# Mutations in a minibinder against a GIY-YIG nuclease family protein

The target is a GIY-YIG nuclease family protein from a Saprospiraceae bacterium.

Target sequence: MHINRLRPTKPQRRSRSPQDSHIYKVYILKCSDGRFYVGKTKNLDNRLERHRRGEVSFTASRLPFTLVTYIAFDDEWKAVQLQDFMLSYYQVFLVKKVFFN

Starting binder sequence: EEEEEAMKRFFLILLKAIKKGSKLIIEIRGKSATVRIEKDGKSITYTINSDSKTRFLDELERIVDQ

Predicted starting complex, target first:
């Protein structure tokens, strides 16, 4: 598994224009106990640093974590919808796995 | 509803990538998306259509299945 720090060490552009004030990232962390954290932020580097410092209770007790995915949107509503769905579906998925395994 | 099913399918594709040990970075802008898939220090970047939910999910799944 690749561990991505997401701190920029150098400016990097893909084939897209910068829109920093309108970029929303939904991200998924895999914690040391195998559980997942789903978050949304406009600044993933800063948010990950807060996780690493133990400032987020869910992940603070489950360090270290790995960033396994993020999805960047230019529309906050889309990011909110995805986060809300993942949180709802993730809880249902966990219950089914525990109950039927 | 159609929106809920599309999001469920999307989440299942993401879980498949995670199970395969891949890191998936998706940037959706307007009617297109870039998808970077990373494994073992190597990465490949694709540009796919994000205007249609069905086509987006079909193309994303093909990327993950490779």

All structures and binding outcomes here are computed, and none has been measured.

## The first strand and first helix

For the binder's R29A mutant, we expect binding on par with the starting design, which remains the template for further mutation. R29, on the first strand, only grazes target I23 and D74, and alanine still grazes D74. Binder F10 loses its packing on target I71, at no evident cost. The long, charged side chain seems dispensable.

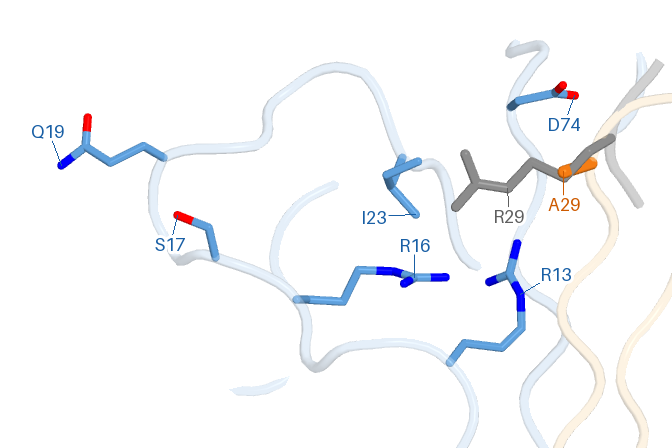
R29A near target I23 and D74, with the old side chain in gray, the new one in orange and target residues in blue. Only one of the repeated predictions is pictured each time, with dashes for its possible hydrogen bonds; the text goes by what most predictions agree on, which may be fewer bonds.

Together, E4K, L14F and R29Q greatly reduce predicted affinity and are discarded. In the template's first helix, E4 rests on target F85, and L14 lightly touches target I28, T69, I71 and M86. The mutant yields no reliable bound structure. Phenylalanine may crowd this largely hydrophobic site, but its effect cannot be separated from the charge reversal at position 4 or the change at 29.

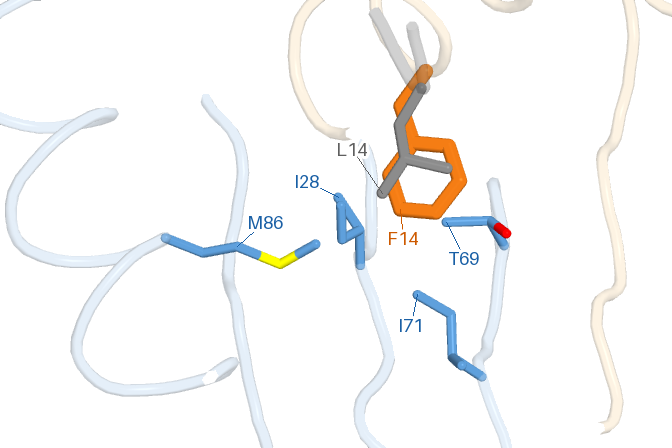
L14F beside target I28, T69, I71 and M86.

With L14K in place, the binder is predicted to fall far short of the template, and leucine stays. Again the complex cannot be modelled with confidence. Although L14 makes only light contacts, its surroundings are mostly nonpolar, and burying a charge there is probably costly.

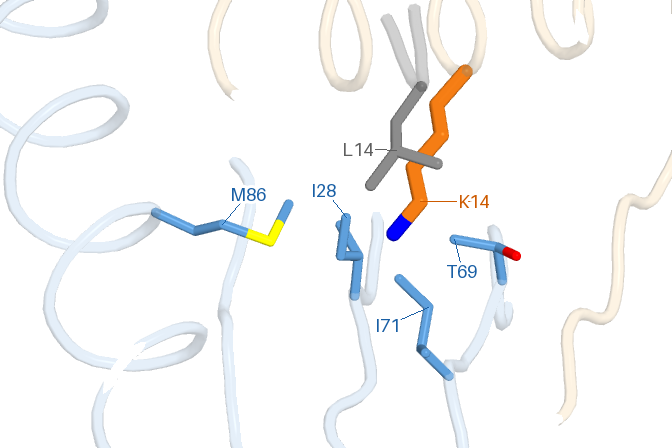
L14K beside target I28, T69, I71 and M86.

## The strand pairing and its surroundings

I28F counts as an upgrade to predicted binding and gives a new template. Like isoleucine, phenylalanine packs against target I71 and F73 while its backbone hydrogen-bonds to target A72. The binder shifts, bringing its L15 onto target F93 and its E27 onto target Y70. The larger ring plausibly fills the hydrophobic site better, though the repositioning may also contribute.

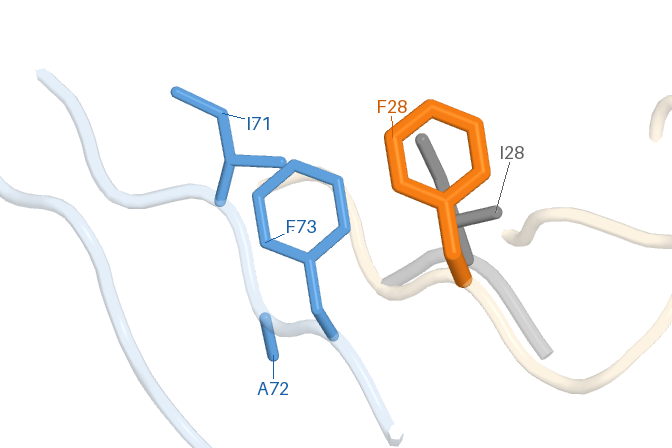
I28F with target I71, A72 and F73, with the old binder superimposed on the new pose.

The computed result for S32I is an improvement, and the mutation is carried forward. Neither residue at this second-strand position makes steady contact with the target. Elsewhere, binder L24 gains a backbone hydrogen bond to target T69, and E27 stops packing on target Y70. Isoleucine favors β-structure and may steady the binder's sheet, but the contacts alone do not explain the gain.

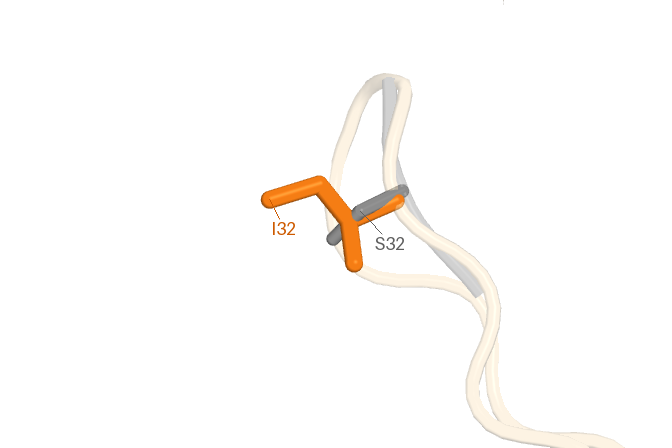
S32I, with no target residue close enough to be drawn.

Under L15W, I26L and R29Q, the modelled interaction is severely undermined, so the template is unchanged. Helix residue L15 only brushes target L94, whereas tryptophan packs on target F36, F93 and V98. L26 retains isoleucine's backbone bonds to target Y70 and A72 and its packing on I71. Q29 has a looser hold on target D74 than arginine does. Binder M7 gains target L82, while F10 loses target I71. No single mutation can be blamed, but tryptophan's added contacts clearly do not guarantee a better design.

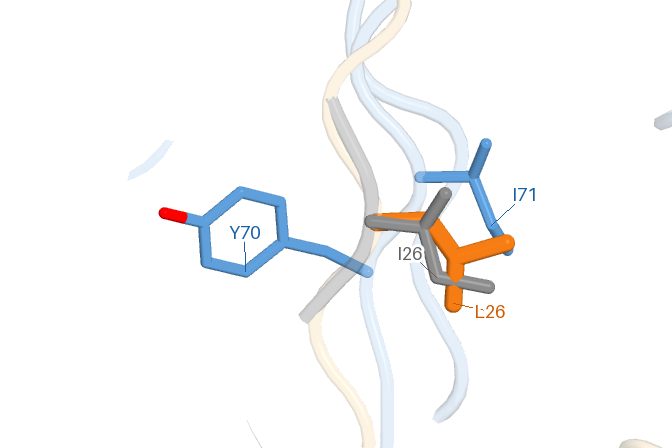
I26L beside target Y70 and I71.

We expect the I26F mutant to bind far more weakly than the template, and it is dropped. I26 sits in the middle of the strand pairing, bonded to the backbone of target Y70 and A72 and packed against I71. With phenylalanine, no dependable pose emerges. The ring that suits position 28 is probably too bulky here.

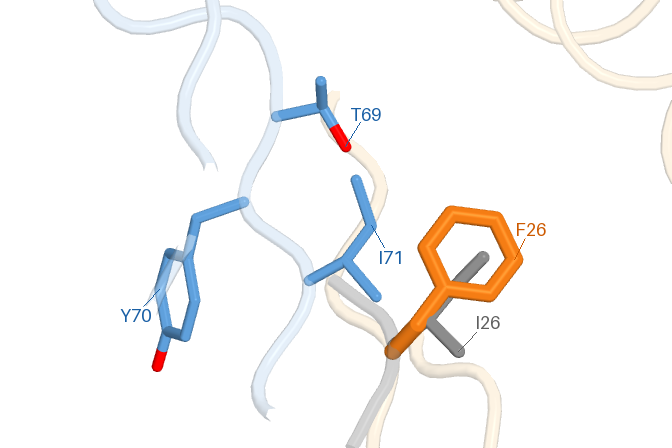
I26F beside target T69, Y70 and I71.

The combination of K8R, I25V and F28I sharply lowers predicted affinity and is not kept. In the helix, R8 preserves lysine's packing on target F85 and Y89 and adds a hydrogen bond to Y89. V25 rests on target Y70, as isoleucine does. Binder I28 keeps its contacts with target A72 and F73 but loses the ring's contact with I71. Binder E27 also loses a hydrogen bond to target Y70, while M7 gains target L82. Reversing the favorable I28F mutation likely accounts for some of the decline, though the other two may share in it.

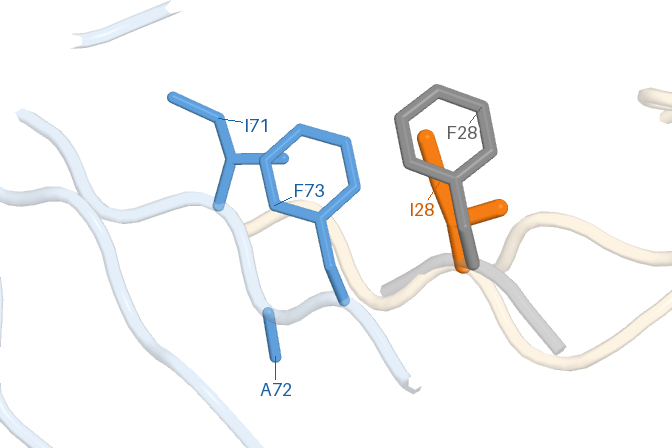
F28I beside target I71, A72 and F73.

With F28L, the binder is predicted to underperform the template, so phenylalanine stays. Leucine holds the backbone bond to target A72 and packs on F73, but no longer on I71. The hydrogen bond from binder E27 to target Y70 also disappears. A smaller aliphatic side chain seems to fill this site less completely.

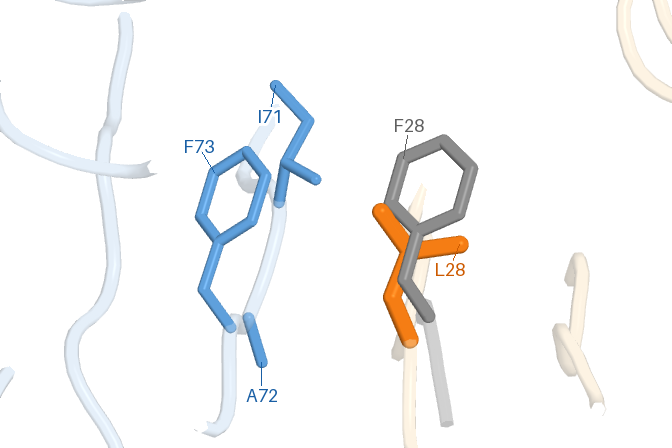
F28L beside target I71, A72 and F73.

## The helix N terminus and the interface core

E3K is best regarded as neutral for predicted binding and is not adopted. Neither glutamate nor lysine at the start of the helix touches the target steadily, which probably explains why reversing the charge matters so little. Binder F11 loses its packing on target F85 without a clear penalty.

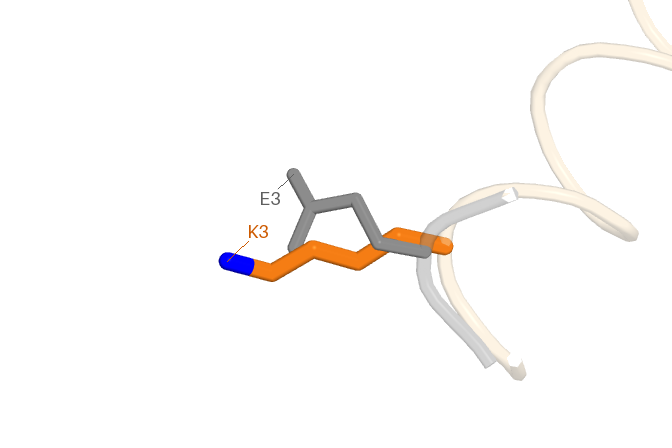
E3K, with no target residue near enough to be shown.

For M7Q, L24R and G30F, the computed result is a major setback, and all three are discarded. In the template, M7 packs on target Q81 and F85. L24 pairs with the backbone of target V68 and Y70 and also bonds to T69, while the backbone of loop residue G30 bonds to target D74. The mutant has no credible bound model. A more polar helix face, a charge in the paired strand and a loop deprived of glycine's flexibility are all possible causes.

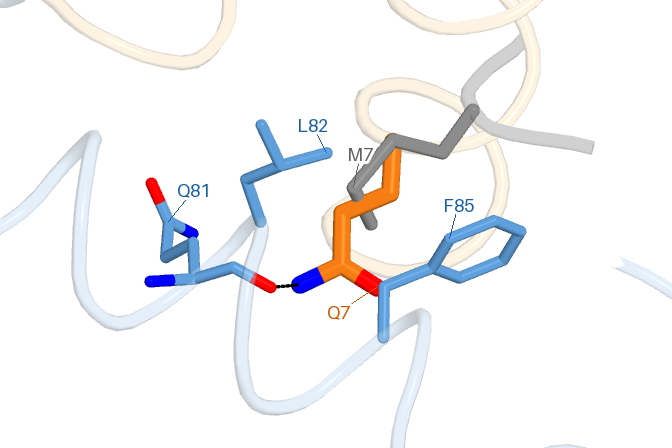
M7Q beside target Q81, L82 and F85.

I26M badly weakens the modelled interaction, and the template stands. Methionine keeps the backbone bonds to target Y70 and A72 and the packing on I71, but neighboring contacts give way. Binder F10 leaves target I71, L24 loses its backbone bond to target V68, and E27 loses its hydrogen bond to target Y70. A long, flexible side chain may brace the strand less well than β-branched isoleucine.

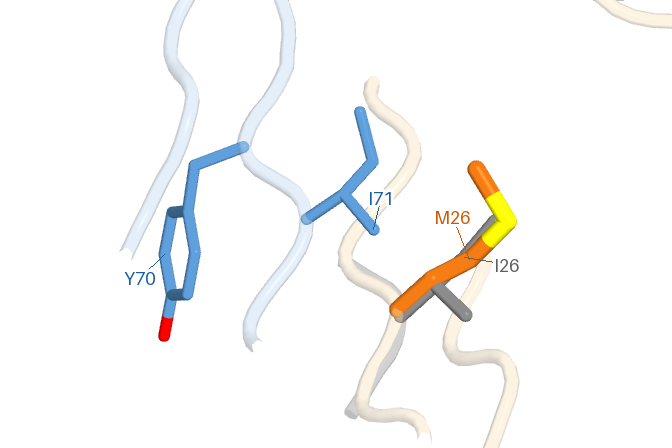
I26M beside target Y70 and I71.

For the F28N mutant, we expect much weaker binding than for the template, and it is set aside. The backbone bond to target A72 survives, but packing on both I71 and F73 vanishes. Predicted binding thus declines from phenylalanine to leucine to asparagine, suggesting that this site needs hydrophobic bulk as well as strand pairing.

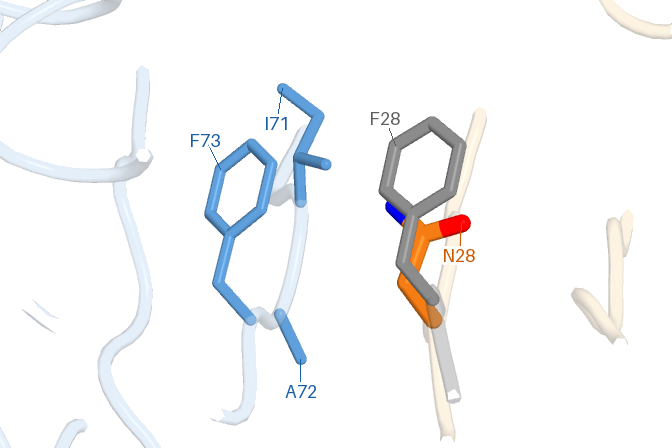
F28N beside target I71, A72 and F73.

Jointly, L14I, S22Y and I26V enhance predicted affinity, and this mutant becomes the template. Where L14 only skims target I71 and M86, I14 packs on T69 and I71. Loop residue Y22 grazes target V68, much as serine does. V26 preserves the backbone bonds to target Y70 and A72 and the packing on I71. Binder E27 gains packing on target Y70, while L24 gives up its bond to target T69. The two β-branched residues may fit well together around target I71, but no mutant isolates any of the three changes.

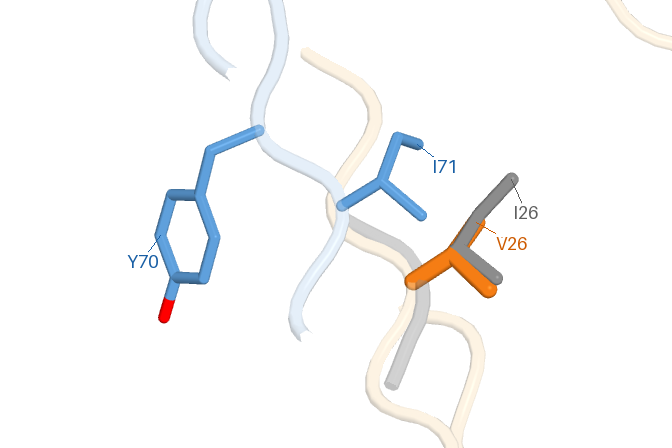
I26V beside target Y70 and I71.

## The rim of the interface

With E3K placed in this template, the binder appears to match it in predicted binding, and the mutation is left out. Lysine now brushes target Q81, whereas glutamate has no steady partner. Binder K8 and L15 gain packing on target Y89 and F93, respectively, without a discernible benefit.

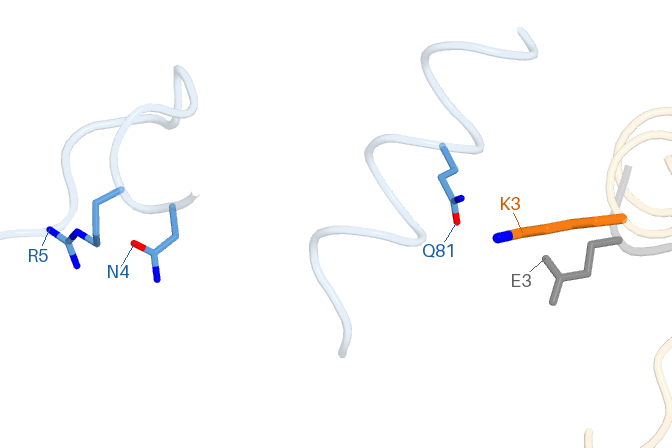
E3K near target N4, R5 and Q81.

E2S, E3K and S50T amount to a neutral set for predicted binding and are not retained. Helix position 2 and loop position 50 have no steady target contact before or after mutation. K3 now hydrogen-bonds to target Q81, but a bond at the rim probably gains little in competition with water.

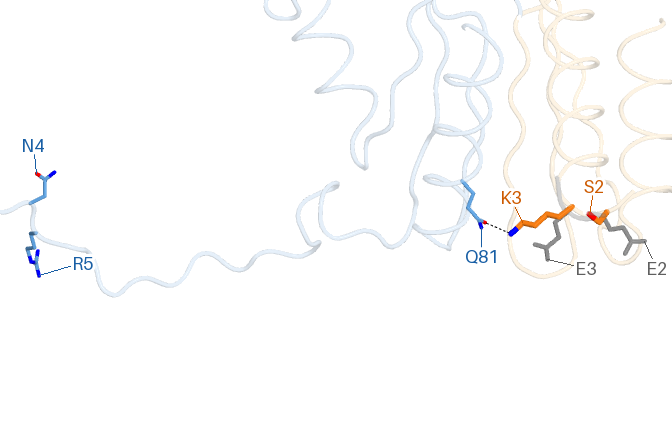
E3K and E2S near target N4, R5 and Q81.

K23L leaves the modelled interaction essentially undisturbed, and the template keeps its lysine. Both side chains, at the start of the first strand, pack on target L67 and V68. Lysine's aliphatic stem seems to supply what leucine offers there.

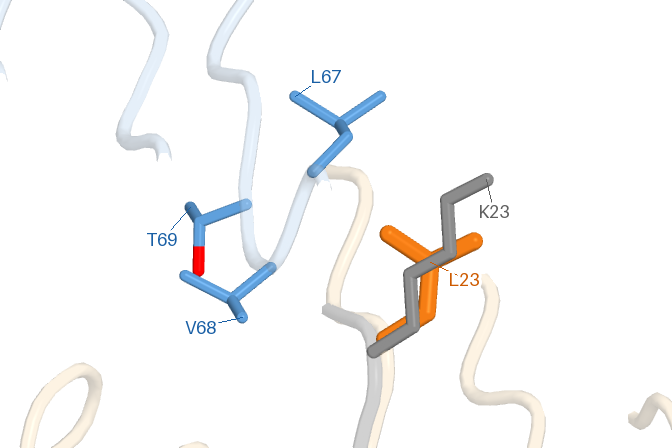
K23L beside target L67, V68 and T69.

## What the target wants from a binder

The best design carries L14I, S22Y, I26V, I28F and S32I. It is predicted to bind far better than the starting design, through a confidently modelled interface.

Its sequence is: EEEEEAMKRFFLIILKAIKKGYKLIVEFRGKIATVRIEKDGKSITYTINSDSKTRFLDELERIVDQ

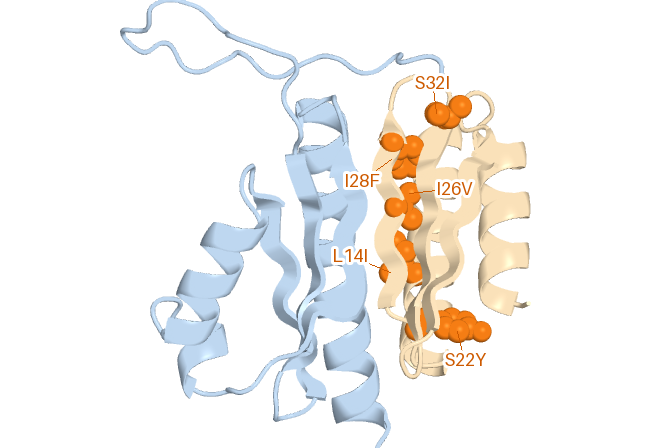
The whole final complex, with the target in pale blue, the binder in pale orange and side chains that differ from the start as orange spheres.

The predictions favor a binder that extends the target's β-sheet, with the backbone of positions 24, 26 and 28 bonded to target V68, Y70 and A72, and G30 bonded to target D74. Position 28 does best with phenylalanine against target I71 and F73. Position 26 suits a compact β-branched residue, valine or isoleucine, and position 14 suits isoleucine or leucine. Isoleucine is also favored over serine at 32, away from the target.

The binder's helix supplies a hydrophobic face. M7 and F11 cover target F85, F10 meets target I71 and L82, F11 reaches target M86 and Y89, and I18 lies on target F36 and V68. Of these, only M7 is varied, and only in combination, so their importance is inferred from their contacts.

The predictions argue against lysine at 14, phenylalanine or methionine at 26, and smaller or polar residues at 28. Positions 3, 23 and 29 tolerate the single changes tried, and an extra hydrogen bond at the rim brings no clear predicted gain.